# Designing a nanobody against a DUF6504 domain-containing protein

Target, from an Anaerolineae bacterium: MTDIEYFNDPIALMVTINAMGEVSPRQFDWRDQQYTIVSVGRQWQTEDGRHVLVEIPNGDRFELHLDRADLRWRIIKAWRTLAAV

Starting nanobody, numbered sequentially along the chain: QVQLQESGGGLVQAGGSLRLSCAASGTISKIYIMGWYRQAPGKERELVASITSGGSTDYADSVKGRFTISRDNAKNTVYLQMNSLKPEDTAVYYCAVLVIQWRGGLVLANYWGQGTQVTVSS

The two are predicted to dock like this:
């Protein structure tokens, strides 16, 4: 059973820009740790901003949110296992 | 470092029009989002309009059909055309940007202008 954890933590989001000018999330810094994004999942827009699901190498997933009110990226949810070492 | 230069605010009668401009300069790889926010006395700051580098727009419901956002990517400048102005539009209007900057890799950072007053008299 994977527990859902809720946050509202600002992050630093590192991106790449391809030859077509498309921006892709690649890494985020959260609580003094760097997390490499290996997969970008579903993305959607709500009234409070843009949401992006991402996965890191150990299979943990995070919901990142770009808040339309202040233009800051935050982690708002995580699906983590207890075996993260 | 990014600097934002706002212009175009002022006093206008209800039903009138204003055009706001904001030019971004400084150390910028790319501006991902440019936008306008406003804050009336005693209220929280709210989104008015934003536009992505690809041209996708987002508007507050209260301004849809009256305000038009546009950008000139070559000049790193965003515009807000405000038509059919109402006294309820009175606020300080802030330019805001989400930029891609080099900090040992490409990162997203946000910047805000100092604001320009828009006053709509009845």
């Amino acid at each position: 059973m994977t527990d859902i954890e809720y946050f509202n933590d600002p992050i630093a989001l590192m991106v790449t820009i391809n030859a077509m000018g498309e921006v892709s999330p690649r890494q985020f810094d959260w609580r003094d740790q760097q997390y490499t994004i290996v997969s970008v999942g579903r993305q959607w827009q709500t009234e409070d901003g843009r949401h992006v699901l991402v996965e890191i190498p150990n299979g943990d997933r995070f919901e990142l949110h770009l808040d339309r009110a202040d233009l800051r990226w935050r982690i708002i949810k995580a699906w983590r296992t207890l075996a993260a070492v | 470092q990014v600097q934002l230069q706002e212009s175009g605010g002022g006093l206008v009668q209800a039903g009138g029009s204003l055009r706001l401009s904001c030019a971004a300069s400084g150390t910028i790889s790319k501006i991902y989002i440019m936008g306008w926010y406003r804050q009336a006395p005693g209220k929280e700051r709210e989104l008015v309009a934003s536009i992505t580098s690809g041209g996708s727009t987002d508007y507050a419901d209260s301004v849809k059909g009256r305000f038009t956002i546009s950008r000139d990517n070559a000049k790193n400048t965003v515009y807000l055309q405000m038509n059919s102005l109402k006294p309820e539009d009175t606020a300080v209007y802030y330019c805001a940007v989400l930029v891609i900057q080099w900090r040992g890799g490409l990162v997203l950072a946000n910047y805000w202008g100092q604001g320009t007053q828009v006053t709509v008299s009845s």

All structures and binding outcomes here are predictions, with no measured affinity behind them.

## Round 1: Trp102→Arg/Leu108→Val/Asn110→Ser

What do three mutations in the nanobody's CDR3 do?

Result: Computed binding goes up sharply, and this design becomes the baseline. Val108 keeps leucine's backbone hydrogen bond to target Leu13 and its packing on Val15 and Trp73, and now packs on Leu13 too. Ser110 hydrogen-bonds to the backbone of target Leu71, whereas asparagine bonded to that of Asp70. Neither residue at 102 makes steady contact. The smaller side chains may fit better, but no mutation can be credited individually.

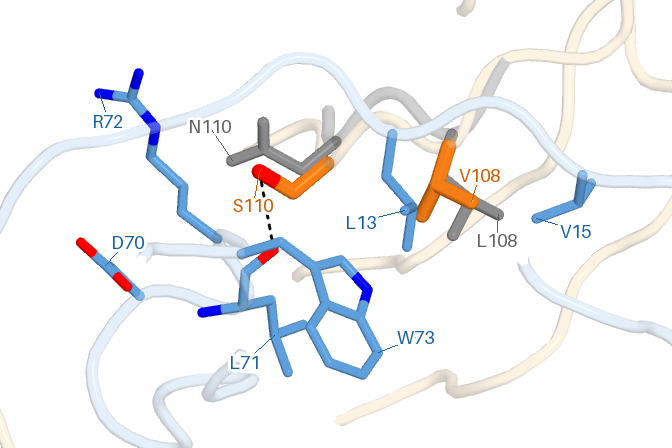
Leu108→Val/Asn110→Ser by target Leu13, Val15, Asp70, Leu71 and Trp73, with old side chains gray, new ones orange and target residues blue. Here and below, any dashes link polar atoms that lie close in one sampled model; the discussion ignores those that don't recur across predictions.

## Round 2: Tyr32→Phe/Leu98→Trp/Val107→Leu

How does one CDR1 mutation fare alongside two in CDR3?

Result: Computed binding goes down steeply, and no reliable pose emerges. In the baseline, Tyr32 packs on target Val23, Leu98 sits against Leu66 and Leu71, and Val107 grazes Leu13 and Met14. Tryptophan may be too bulky between the target leucines, though any of the three could contribute.

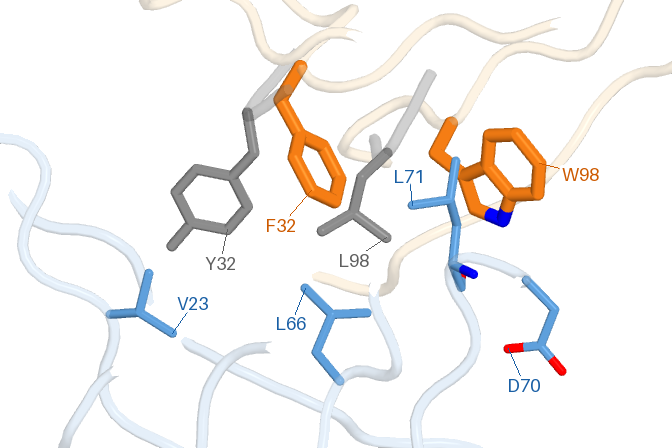
Leu98→Trp/Tyr32→Phe near target Val23, Leu66, Asp70 and Leu71.

## Round 3: Tyr32→Asp/Ala96→Leu/Ser110→Arg

What follows from adding two charges and a leucine?

Result: Down goes computed binding, by a wide margin, leaving the pose uncertain. Aspartate replaces a ring that rested on hydrophobic target Val23, while Ala96 and Ser110, both beside target Leu71, grow considerably. Poorly placed charge and crowding are both plausible causes.

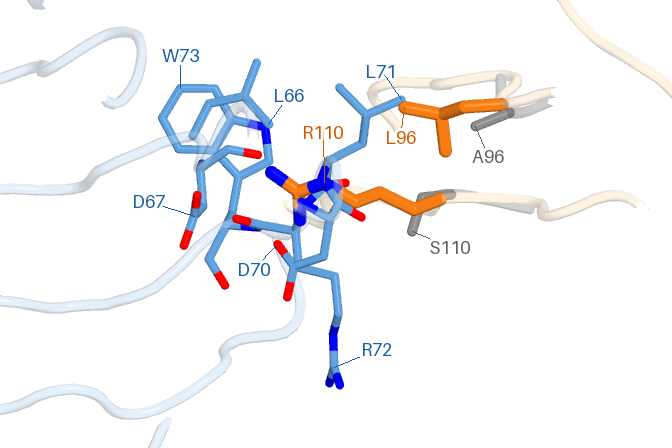
Ser110→Arg/Ala96→Leu laid onto the baseline pose, near target Leu66, Asp70, Leu71 and Trp73.

## Round 4: Gln101→Glu

What happens when this CDR3 amide becomes an acid?

Result: Computed binding goes far down. The nanobody's pose shifts, yet neither glutamine nor glutamate steadily touches the target, so direct contacts do not explain the loss.

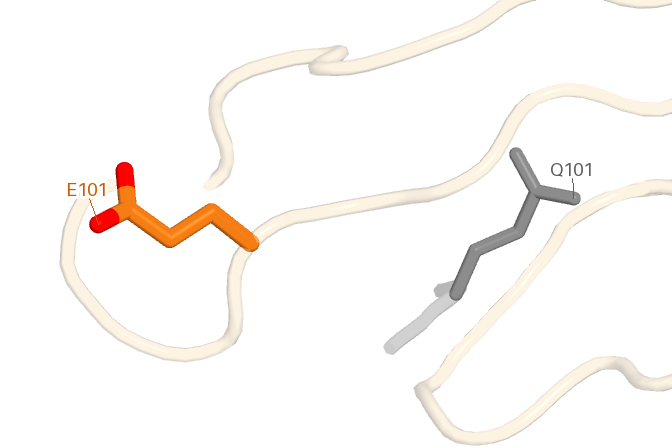
Gln101→Glu, with the old binder laid onto the new pose and no target residue close enough to draw.

## Round 5: Ser29→Val

How does valine compare with serine in CDR1?

Result: Computed binding goes up, and Val29 joins the baseline. Serine had no steady contact, whereas valine brushes target Ile17, perhaps extending the hydrophobic interface a little. The gain comes despite the nanobody's Ser110 losing its hydrogen bond to target Leu71.

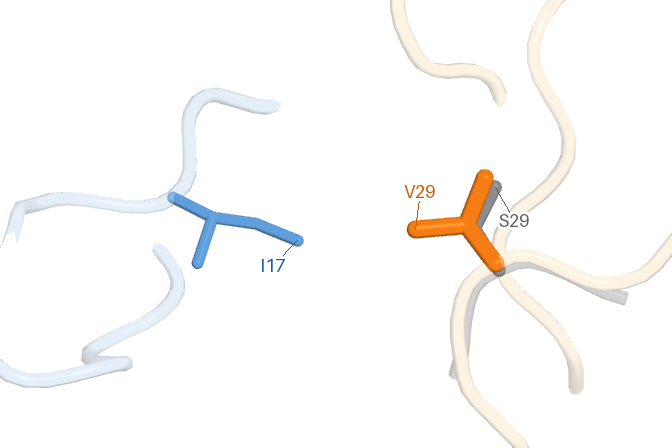
Ser29→Val beside target Ile17.

## Round 6: Ala109→Ser

Does a hydroxyl at this CDR3 position matter?

Result: Computed binding holds about level, and the baseline keeps alanine. Although both its neighbours in the chain touch the target, residue 109 makes no steady contact in either form.

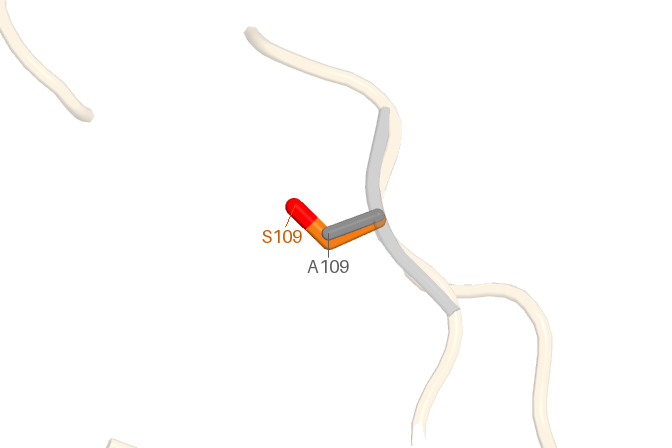
Ala109→Ser, with no target residue close enough to draw.

## Round 7: Leu106→Pro

What does proline do in this stretch of CDR3?

Result: The mutation sends computed binding down sharply. A backbone hydrogen bond to target Val15 survives, but leucine's packing on Val15 and Ile17 disappears. The nanobody's Tyr32, which had drifted from target Val23, regains that contact without making up the loss. The leucine side chain therefore appears to matter beyond the backbone pairing.

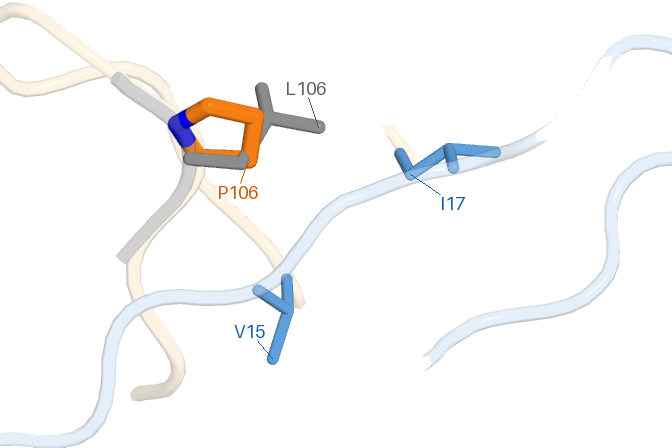
Leu106→Pro beside target Val15 and Ile17.

## Round 8: Ser110→Pro

How does proline fare near the end of CDR3?

Result: Computed binding goes down heavily, with no dependable pose. Serine packed on target Leu71. Proline restricts the backbone and has no hydrogen-bond donor, which may disturb how the loop meets that residue.

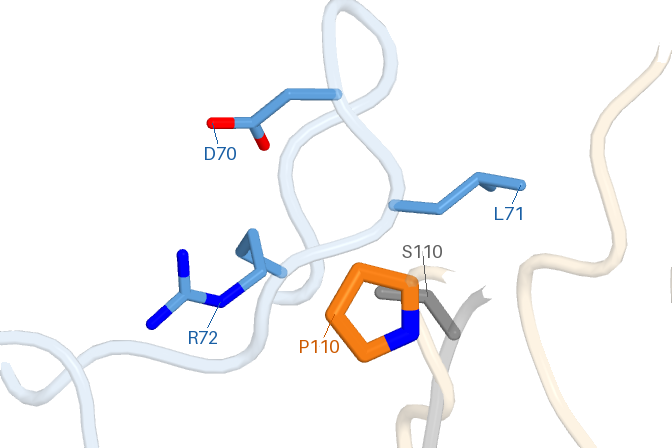
Ser110→Pro laid onto the baseline pose, near target Asp70, Leu71 and Arg72.

## Round 9: Ile100→Tyr

How does an aromatic ring compare with isoleucine in CDR3?

Result: With tyrosine, computed binding goes down. Both residues pack on target Val15, Ile17 and Val23, so the contacts alone do not explain the difference. This aliphatic patch may suit a compact, nonpolar side chain better than a flat ring bearing a hydroxyl.

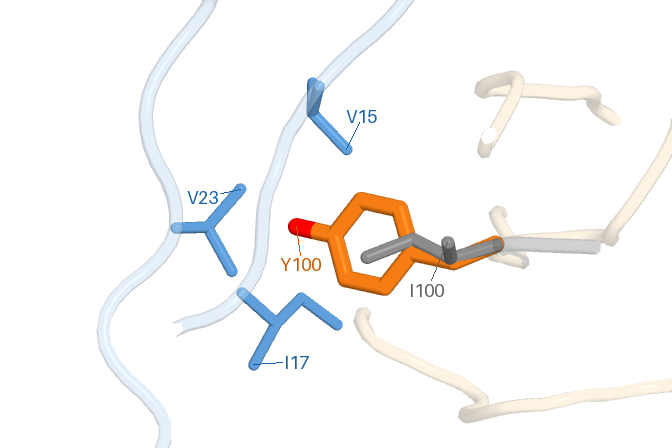
Ile100→Tyr against target Val15, Ile17 and Val23.

## Round 10: Ile33→Tyr/Ile100→Gly/Leu106→Tyr

What if two tyrosines and a glycine replace three aliphatic residues?

Result: Computed binding goes a long way down, and the pose becomes unreliable. Ile33, in CDR1, packed on target Leu71, while Ile100 and Leu106 both covered Val15 and Ile17. Glycine removes a side chain and the tyrosines add bulk, but their effects cannot be separated.

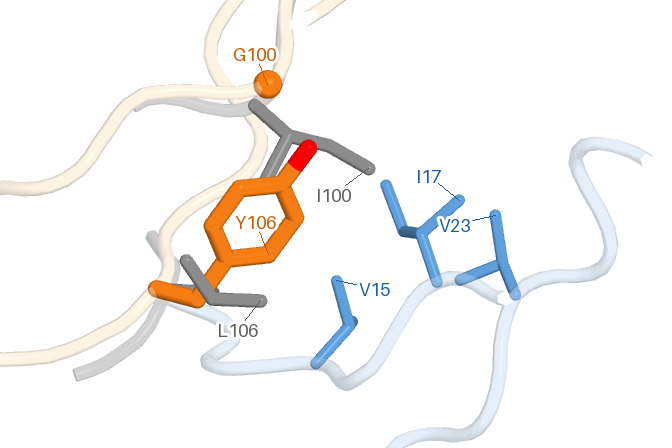
Leu106→Tyr/Ile100→Gly near target Val15, Ile17 and Val23.

## Round 11: Leu98→Ile

What does moving one side-chain branch in CDR3 do?

Result: Computed binding goes down. Isoleucine still packs on target Leu66 and Leu71, but the nanobody's Ile33 loses contact with Leu71 while its framework Trp112 gains it. Branching nearer the backbone seems to rearrange the surrounding packing, suggesting that shape matters even at equal size.

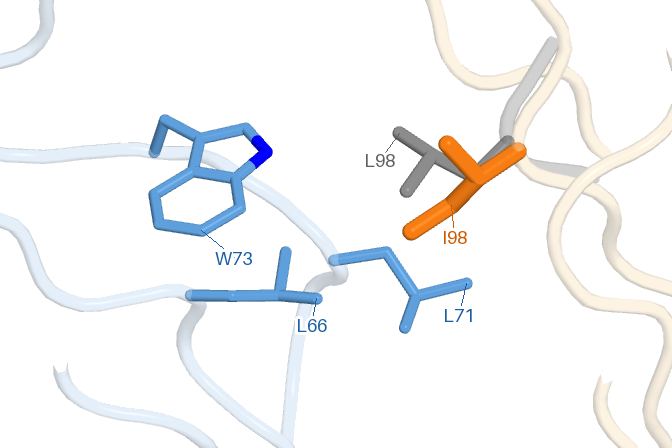
Leu98→Ile near target Leu66, Leu71 and Trp73.

## Round 12: Val97→Leu

What is the effect of one extra carbon at the base of CDR3?

Result: Computed binding goes down markedly, and no pose can be trusted. Valine only grazed target Leu71, which hardly explains so large a loss. Leucine might instead disturb the nanobody's own packing.

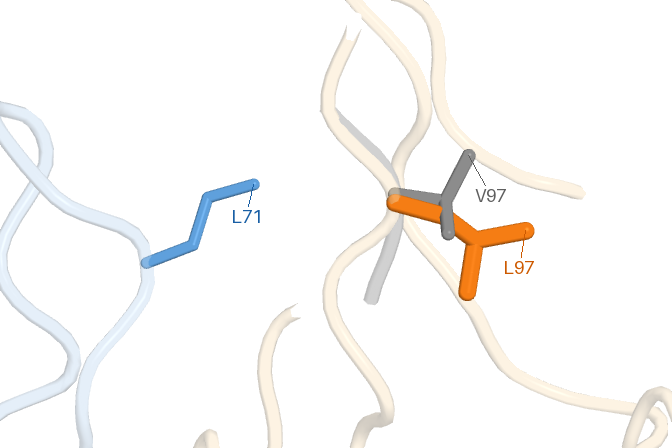
Val97→Leu laid onto the baseline pose, near target Leu71.

## Round 13: Tyr32→Leu

How does leucine compare with tyrosine in CDR1?

Result: Up goes computed binding, and Leu32 enters the baseline. Tyr32 no longer had a steady contact, whereas leucine lightly touches target Val23. The nanobody's Ser110 also recovers its hydrogen bond to the backbone of target Leu71, so the benefit may be partly indirect.

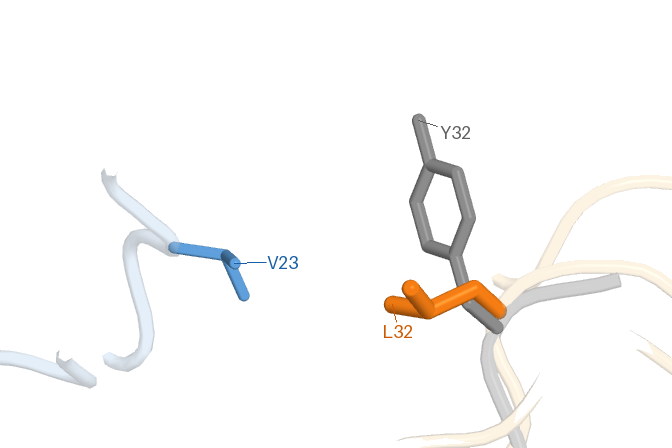
Tyr32→Leu beside target Val23.

## Round 14: Ile33→Ser/Leu106→Gly/Val108→Leu

What comes of shrinking two side chains and restoring Leu108?

Result: Together, these drive computed binding far down. Ser33 only skims target Leu71, and the nanobody's Ser110 loses hold of it. Gly106 keeps the backbone bond to target Val15 but packs on neither Val15 nor Ile17, while Leu108 retains valine's contacts. Lost hydrophobic packing probably outweighs a new backbone bond between the nanobody's Gly104 and target Ile17.

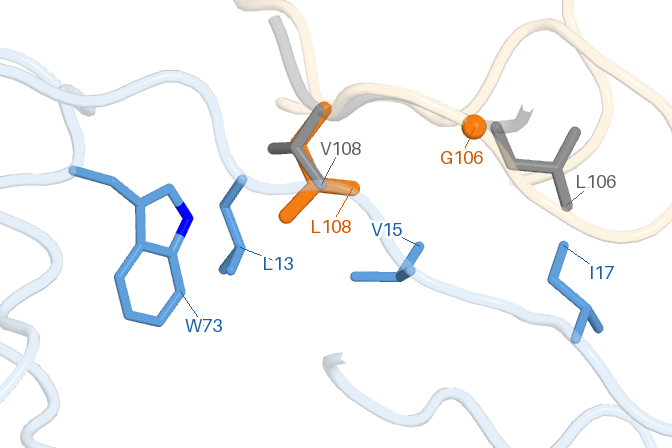
Val108→Leu/Leu106→Gly near target Leu13, Val15, Ile17 and Trp73.

## Round 15: Tyr59→Leu/Val97→Thr/Leu98→Phe

How does a CDR2 mutation fare with two at the base of CDR3?

Result: Computed binding goes down substantially. Residues 59 and 97 still just graze target Arg68 and Leu71, respectively. Phe98 reaches target Leu71 and Trp73 as well as Leu66, but the nanobody's Val108 loses Trp73 and its Ser110 loses the hydrogen bond to Leu71. The ring may displace its neighbours, although its effect is not isolated.

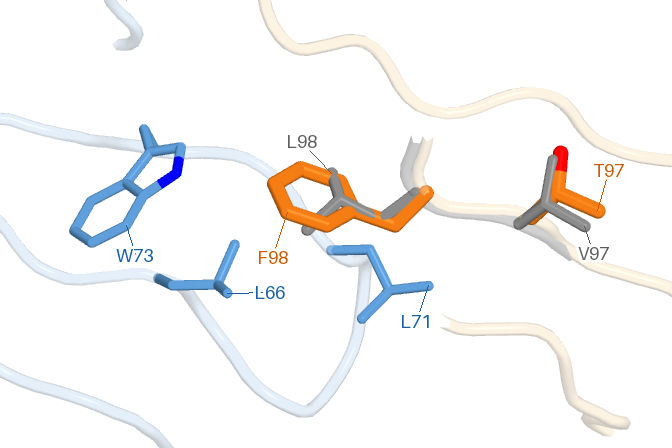
Leu98→Phe/Val97→Thr near target Leu66, Leu71 and Trp73.

## Round 16: Tyr59→Val

What does valine do at this CDR2 position?

Result: Computed binding barely moves, and the baseline stands. Valine gives up tyrosine's faint contact with target Arg68, which apparently contributes little.

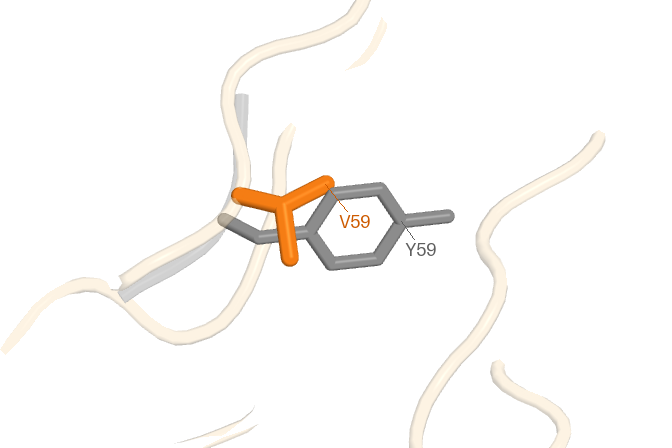
Tyr59→Val, with no target residue close enough to draw.

## The final design

The best design comes from round 13 and carries Ser29→Val/Tyr32→Leu/Trp102→Arg/Leu108→Val/Asn110→Ser. Its computed binding is far above the starting nanobody's, and its interface is confidently predicted.

Final sequence: QVQLQESGGGLVQAGGSLRLSCAASGTIVKILIMGWYRQAPGKERELVASITSGGSTDYADSVKGRFTISRDNAKNTVYLQMNSLKPEDTAVYYCAVLVIQRRGGLVVASYWGQGTQVTVSS

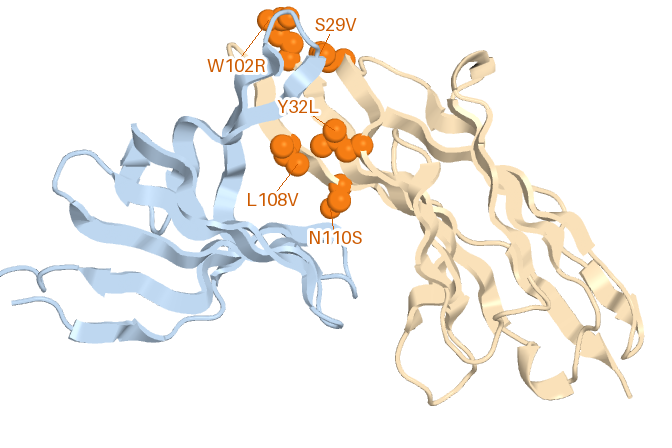
The final complex, with the target pale blue, the binder pale orange and side chains that differ from the start as orange spheres.

## What this target wants

The predictions favor a CDR3 that pairs with the target's strand and covers it with aliphatic side chains. The nanobody's Leu106 and Val108 form backbone hydrogen bonds to target Val15 and Leu13. With Ile100 and Val107, they cover target Leu13, Met14, Val15, Ile17, Val23 and Trp73. Nearby in CDR1, valine is favored at 29 and leucine at 32.

Around target Leu66 and Leu71, the models prefer the nanobody's Leu98, Ile33 and a small hydrogen-bonding residue such as Ser110. Other contacts are present from the start but untested: the nanobody's Asp58 forms a salt bridge with target Arg68, its Tyr37 and Lys30 bond to the backbones of target Arg68 and Gly21, and its Leu47 and Trp112 pack on target Arg68 and Asp70.

The predictions argue against proline at nanobody positions 106 and 110, tyrosine at 100, isoleucine at 98, leucine at 97 and glutamate at 101. Aromatics at 98 and glycine at 100 or 106 also look unfavorable, though they appear only in combinations.